Shaping a nanobody against prefoldin subunit 1

A glutamine closes the sequence of our target, prefoldin subunit 1 from Micromonas, at the tip of a short loop that follows the helices. The binder was a 119-residue nanobody, and at each step a script made replacements in the running best. All structures and binding effects here were computed, not measured.

The target sequence: MAASEESDAMKQFKELQSKYIETTQRNKRLKDIVLKSKQDIHRAALTGTELSNLPEDIPCYEPVGRSFIREPVATIMSKLQDTVKKAGEEIEKAEGQSVHLQKVLNETETNIRELLAANPGLQEELMKNGYVQ

The starting nanobody: EVQLVESGGGLVQPGGSLRLSCAASGFTVYDYYMSWVRQAPGKGLEWVSYIPEKTDTTNYADSVKGRFTISRDNSKNTLYLQMNSLRAEDTASYYCARLEDIVTGRYVWGQGTLVTVSS

The two are predicted to dock like this:
Amino acid sequence: MAASEESDAMKQFKELQSKYIETTQRNKRLKDIVLKSKQDIHRAALTGTELSNLPEDIPCYEPVGRSFIREPVATIMSKLQDTVKKAGEEIEKAEGQSVHLQKVLNETETNIRELLAANPGLQEELMKNGYVQ
Amino acid sequence: EVQLVESGGGLVQPGGSLRLSCAASGFTVYDYYMSWVRQAPGKGLEWVSYIPEKTDTTNYADSVKGRFTISRDNSKNTLYLQMNSLRAEDTASYYCARLEDIVTGRYVWGQGTLVTVSS
């Protein structure tokens, strides 16, 4: 045999392990999105408070690419409100996806436990192939 | 905090018997997938027996079936390996192991107890 003869149980284990690792990484990325979006909301709220204390006719500048353009305070406040709304929607979407991914992780771990319980020979294969730490 | 301490190893003649003990602290043995694993001199690890969490179901490697018995005593929080009809090829360091992370295959290991089967 050019490669070691893998049992069907070992193939299933590798598929489940890969699924678990990939899903964990996806869930971590979703949690990072939530954190960043919460930071965006906080920053927008602080900026909005500072702008509300300024005279209406104060020139304000908004970045456009590598440059700035002059904008009314009311336009900047409206854009901050849009930022908060969009970040809130992003948080809801990411948290819903994360709940689903956590269920997938729990199911995958259960499937691995059942596979090990049903296949004593798999434990021996895992030992021989360095899957035990 | 979590500890596994094996004992009961020693020198025994072929055909003899030994009982290995694994005293556990920091966790309840019944709640975990527990294993006995051995390593013969100069060889790799070989699983011997395991008992899944919250069951009385026992599992054995073909090389020890009918000769070895895994059990646990929940009142003493201790895992046992009764070894009968010992052979020279059973000579190894025997480790008690608790499954920690089923996905990565990480276990908590004891320090091992040496069993030498020699005439």

Numbering runs sequentially along each chain and follows no antibody scheme.

The first step was Gly105His+Tyr107Ile, in the binder's CDR3. The starting design had no reliable placement on the target, so neither old residue had assignable partners. When the pair went in, predicted affinity fell. The variant could not be placed either, leaving no contacts to explain why.

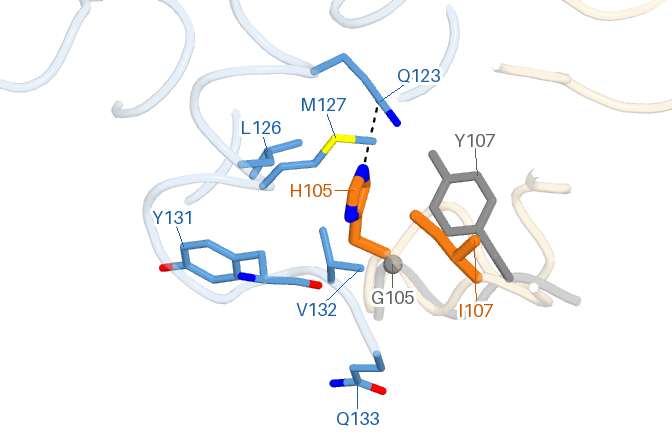
Gly105His+Tyr107Ile, with old side chains gray, new ones orange and target residues blue, including Gln123, Leu126, Met127 and Gln133. In every panel, a dashed line is a polar contact in that particular model; a bond that most other predictions lack is treated as absent in the text.

Glu53Trp changed a CDR2 glutamate, likewise without known partners. Edited this way, the nanobody was predicted to bind far more strongly, and it became the running best. It now had a defined pose, with Trp53 lying against target Arg113 and Leu116. The broad indole ring probably covered the leucine and the arginine's aliphatic stem better than a carboxylate could.

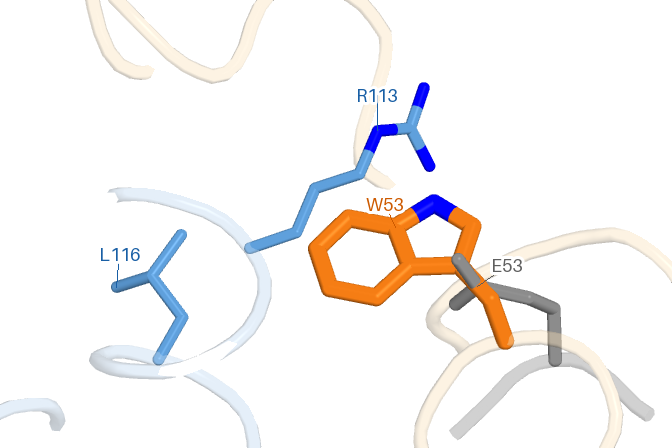
Glu53Trp beside target Arg113 and Leu116.

Tyr33Ser, in CDR1, removed a tyrosine that rested on target Leu116 and Gln123 and hydrogen-bonded to the latter. As a result, much of the predicted affinity was lost. The pose became uncertain again, suggesting that serine's hydroxyl was no substitute for one held out on an aromatic ring.

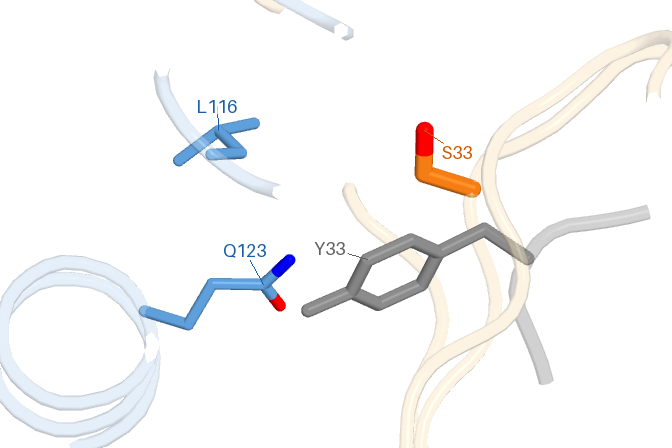
Tyr33Ser with target Leu116 and Gln123.

Val103Tyr+Thr104Met altered neighbors in CDR3. Val103 leaned on target Tyr20 and made a backbone hydrogen bond to Gln17, while Thr104 only grazed target Tyr131 and Gln133. The pair amounted to a large downgrade in modelled binding. No dependable pose remained. The bulkier side chains may have crowded the interface, though neither could be blamed alone.

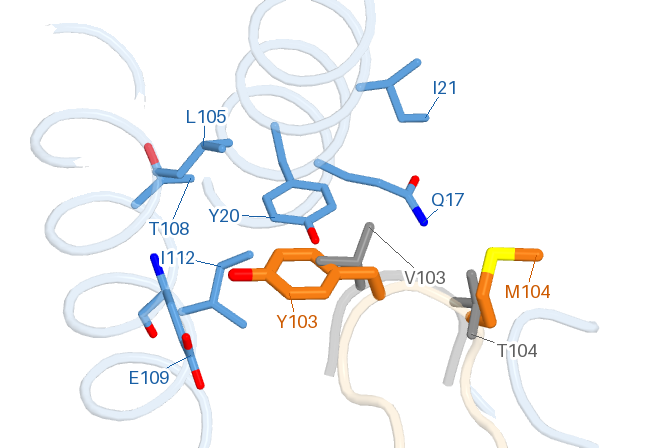
Val103Tyr+Thr104Met among target residues including Gln17, Tyr20, Glu109 and Ile112.

Thr104Val changed only that lightly engaged threonine, exchanging its hydroxyl for a methyl. This variant was expected to bind about equally well, and the running best stood. Val104 brushed target Gln17, Tyr131 and Gln133, and binder Arg106 picked up contact with Gln133. The hydroxyl apparently contributed little.

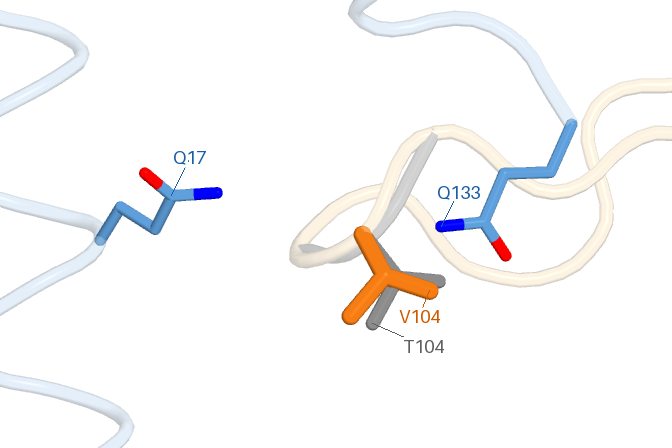
Thr104Val near target Gln17 and Gln133.

Next in CDR3 came Val103Ile+Gly105Met. The valine engaged target Gln17 and Tyr20, and the glycine shared a backbone-to-backbone hydrogen bond with target Gln133. With these replacements in, predicted affinity rose, and both were carried forward. The earlier contacts survived, Ile103 also reached target Ile21, and Met105 settled against target Phe13, Leu116 and Leu126. Binder Arg106 again met Gln133. A flexible, nonpolar chain filling a hydrophobic patch is an attractive explanation, but the isoleucine's share was not separated out.

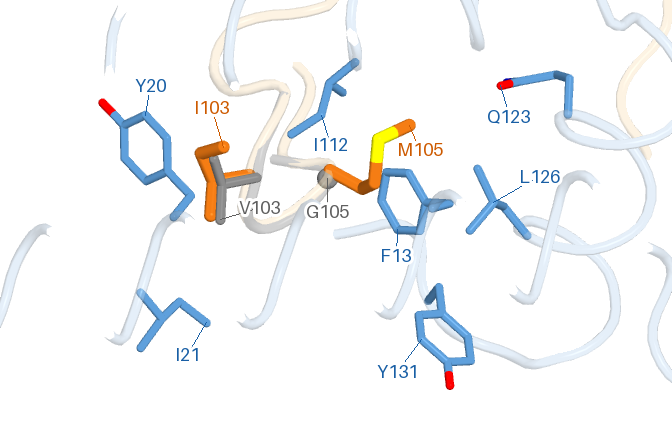
Val103Ile+Gly105Met with target residues including Phe13, Tyr20, Ile21 and Leu126.

Tyr50Gly+Ile102Val trimmed CDR2 and CDR3. Tyr50 had hydrogen-bonded to the backbone of target Leu116 and Ala117 and lain against Ala117, Pro120 and Gln123, while Ile102 touched target Glu109, Ile112 and Leu116. So edited, the binder was predicted to hold on more strongly and became the running best. Gly50 had no lasting contact, whereas Val102 kept the isoleucine's partners and added target Arg113. Binder Tyr33 and Tyr107 gained packing against target Gln123 and Met127 respectively, although Thr104 lost a backbone hydrogen bond to Gln133. Removing bulk may have let the surrounding residues seat better.

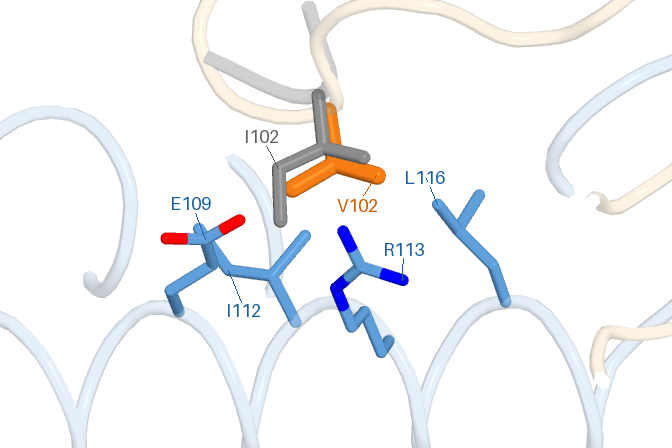
Ile102Val against target Glu109, Ile112, Arg113 and Leu116.

Tyr33Thr+Ile103Leu replaced the tyrosine bonded to target Gln123 and the isoleucine at target Gln17 and Tyr20. The result was a large loss of computed affinity. Leu103 preserved its position's contacts, but Thr33 scarcely reached Gln123, and binder Trp53 came off target Leu116. Given the earlier serine result, the missing ring was the likelier cause.

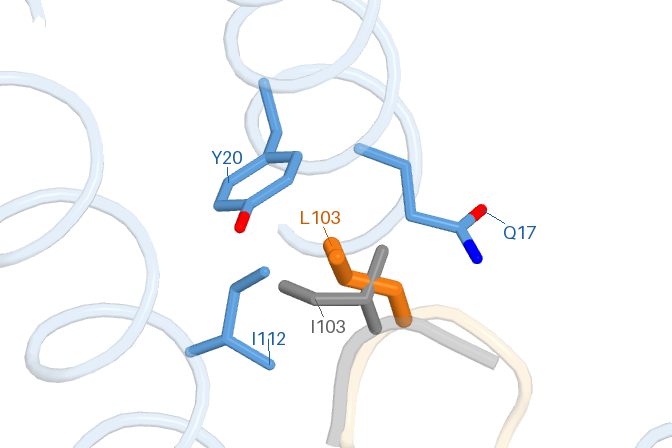
Ile103Leu with target Gln17, Tyr20 and Ile112.

Ile103Tyr changed just the isoleucine lying on target Tyr20, with its backbone bond to Gln17. It counted as a downgrade in predicted binding. Yet Tyr103 kept both contacts, touched target Glu109 and Ile112, and hydrogen-bonded to the backbone of target Leu105 and Glu109. Binder Trp47 and Asn59 also gained hydrogen bonds, while Val102 lost target Arg113. The contacts did not readily explain the decline, though new hydrogen bonds may only repay the cost of displacing water.

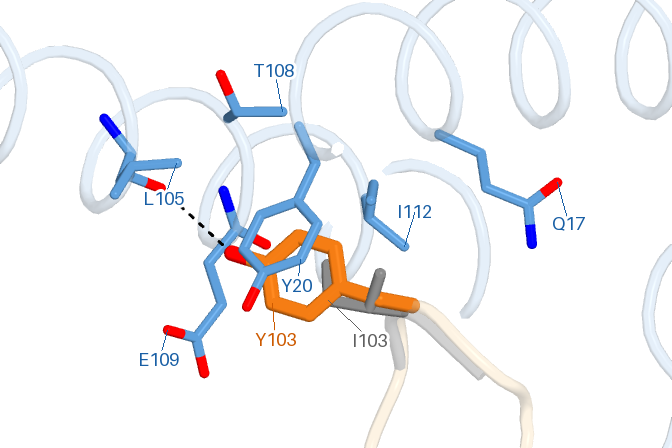
Ile103Tyr among target Gln17, Tyr20, Leu105, Thr108, Glu109 and Ile112.

Val102Trp+Met105Ile involved well-connected CDR3 residues. Val102 sat against target Glu109, Ile112, Arg113 and Leu116, and Met105 against target Phe13, Leu116, Leu126 and Val132. The variant was predicted to bind far worse. Trp102 retained only Ile112 and Arg113, Ile105 no longer reached Leu116, and binder Tyr33 lost its hydrogen bond to target Gln123. Tryptophan may have been too large, isoleucine too short, or both.

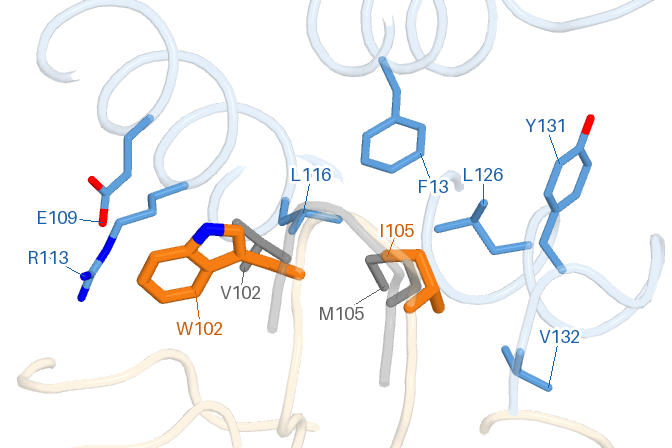
Val102Trp+Met105Ile with target residues including Phe13, Arg113, Leu116 and Leu126.

Ser35Gly+Tyr107Gln paired CDR1 with CDR3. Ser35 just skimmed target Gln123, whereas Tyr107 hydrogen-bonded to it, lay on target Met127 and Val132, and paired backbones with Gln133. When these went in, modelled affinity fell sharply. The binder could no longer be placed with confidence, plausibly because glutamine offered polar groups without the ring's packing surface, although the glycine could have contributed.

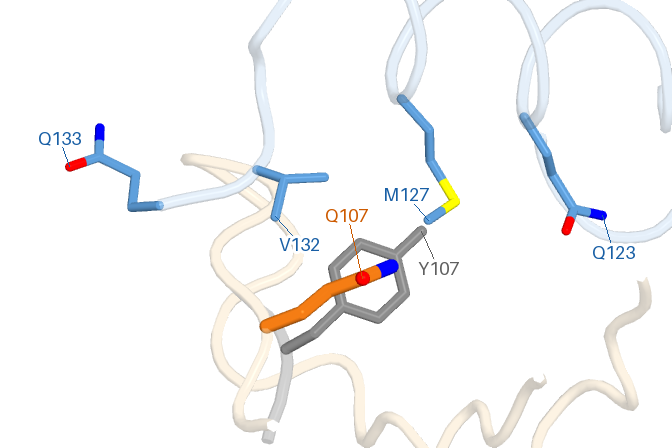
Tyr107Gln beside target Gln123, Met127, Val132 and Gln133.

Ile103Thr+Tyr107Asp took away the isoleucine on target Tyr20 and the same tyrosine on target Met127 and Val132. With this change the nanobody was expected to bind much less strongly. Again no trustworthy pose emerged. Small polar or charged side chains probably suited those largely nonpolar surfaces poorly.

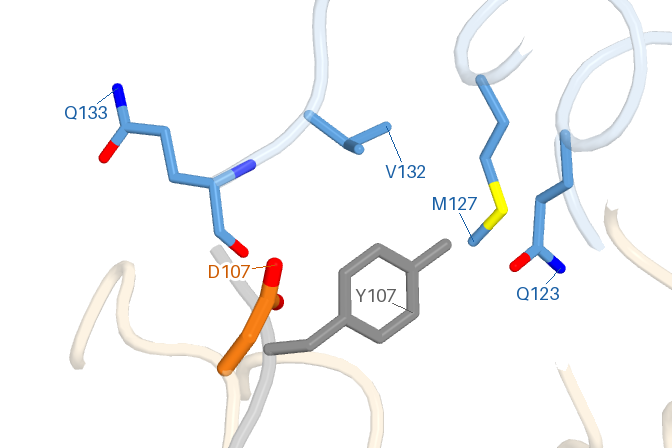
Tyr107Asp, laid onto the earlier design's pose, with target Gln123, Met127, Val132 and Gln133.

Ser35Arg+Ile103Leu replaced the serine at the edge of target Gln123 and the isoleucine on target Tyr20. A great deal of predicted affinity was lost as a result, and the pose went undefined. Since Leu103 had allowed a pose before, I suspect the long, charged arginine lacked room, but it was not tried alone.

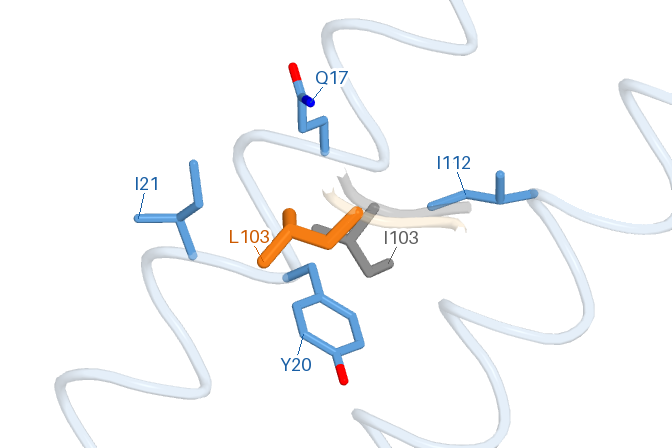
Ile103Leu near target Gln17, Tyr20, Ile21 and Ile112.

Pro52Gln+Arg106Ile exchanged a CDR2 proline touching target Ala117 and a CDR3 arginine touching target Gln133. This was a large downgrade in computed binding. Both new residues kept those partners, and binder Ile103 and Trp109 even gained contact with target Glu109 and Val132 respectively. However, binder Tyr33 lost its hydrogen bond to target Gln123. Perhaps the rigid proline had helped position nearby side chains, though the contacts left that open.

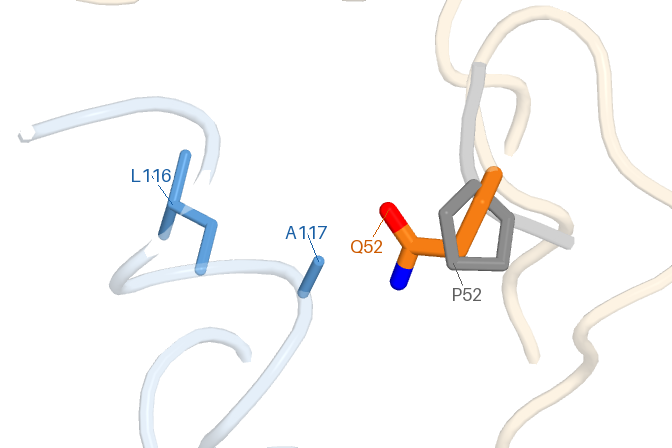
Pro52Gln with target Leu116 and Ala117.

Val102Tyr+Met105Leu returned to the valine and methionine that shared target Leu116. By prediction, this variant bound far worse. Tyr102 kept all the valine's partners, while Leu105 held target Phe13 and Leu126 but traded Leu116 and Val132 for Tyr131. Binder Thr104 and Trp109 gained contacts, yet the bond from Tyr33 to target Gln123 vanished once more. As with the earlier pair here, a bulky ring and a shorter, branched chain may have shifted the binder's seating.

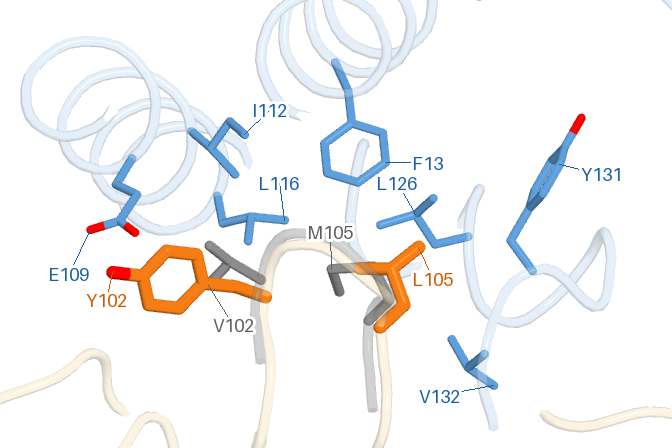
Val102Tyr+Met105Leu among target residues including Phe13, Ile112, Leu116 and Tyr131.

Trp53Ser+Val102Ile changed residues that both lay against target Arg113 and Leu116. Once the pair was in, predicted affinity dropped steeply. Ile102 matched the valine's contacts, but Ser53 found no stable partner. Isoleucine had occupied position 102 in earlier running bests, so losing the indole was probably the greater cost.

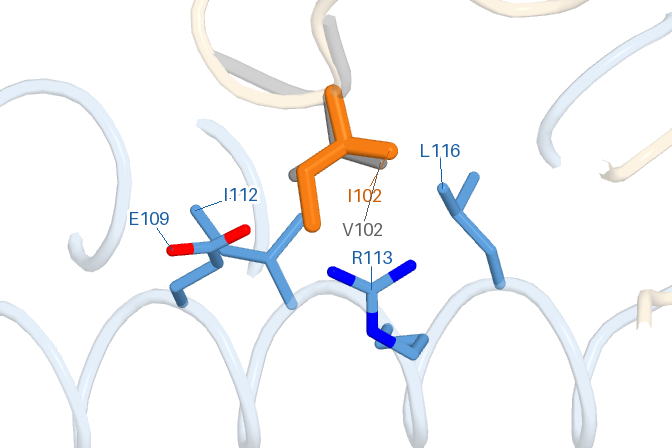
Val102Ile against target Glu109, Ile112, Arg113 and Leu116.

Tyr33Ile+Ile103Leu again replaced the tyrosine on target Gln123 and the isoleucine on target Tyr20. Edited thus, the binder was predicted to bind much more weakly. Leu103 kept the old contacts, Ile33 touched target Leu116 instead of Gln123, and binder Trp53 lost Leu116. A new hydrogen bond from binder Ser35 to Gln123 evidently did not compensate. Nonpolar bulk alone seemed unable to stand in for tyrosine, with the caveat that the leucine was never isolated.

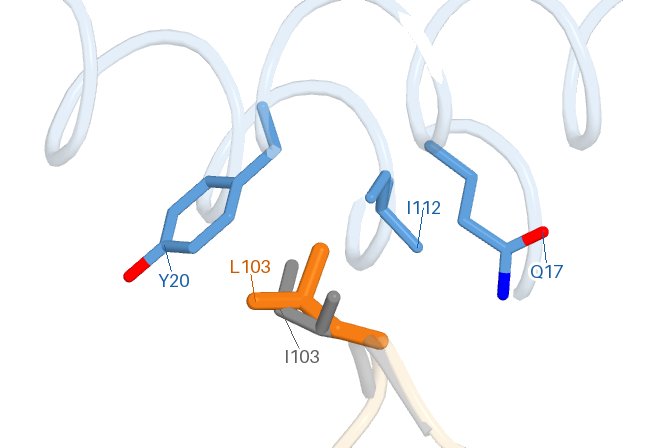
Ile103Leu beside target Gln17, Tyr20 and Ile112.

The best design overall was Tyr50Gly+Glu53Trp+Ile102Val+Val103Ile+Gly105Met. It was predicted to bind far better than the start, with a confidently modelled interface.

Its sequence: EVQLVESGGGLVQPGGSLRLSCAASGFTVYDYYMSWVRQAPGKGLEWVSGIPWKTDTTNYADSVKGRFTISRDNSKNTLYLQMNSLRAEDTASYYCARLEDVITMRYVWGQGTLVTVSS

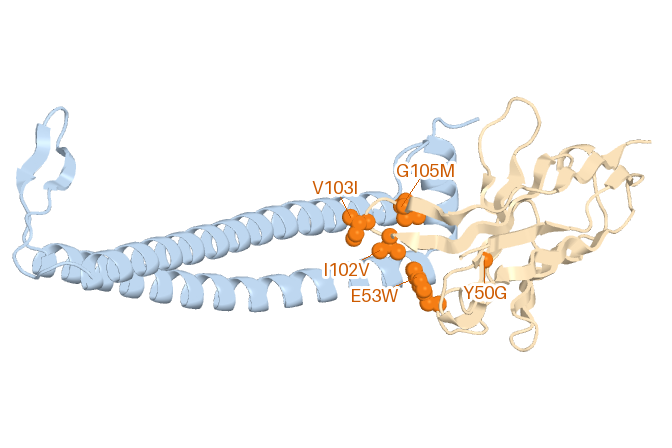
The whole final complex, with the target pale blue, the binder pale orange and side chains that differ from the start as orange spheres.

The predictions favored well-fitted nonpolar cover around target Leu116, supplied by tryptophan at binder position 53, a compact valine at 102 and a long, unbranched methionine at 105 that also reached target Phe13, Leu126 and Val132. Isoleucine at 103 suited target Tyr20, and glycine served at 50. Only the tryptophan's benefit was shown in isolation.

They also favored tyrosines at binder positions 33 and 107, hydrogen-bonded to target Gln123, and backbone pairing of Met105 and Tyr107 with the target's terminal Gln133, which binder Arg106 and Trp109 also contacted. The binder's framework Val37 and Trp47, with Pro52 and Asn59, covered the target's helical stretch from Ala117 to Met127.

What the predictions disfavored was losing the rings at binder positions 33, 53 or 107, or adding rings at 102 or 103. Pairs that disturbed Ser35, Pro52 or Met105 also fared badly. Much of that evidence came from paired replacements, but it suggested that fit, and keeping Tyr33 bonded to target Gln123, mattered more than adding contacts.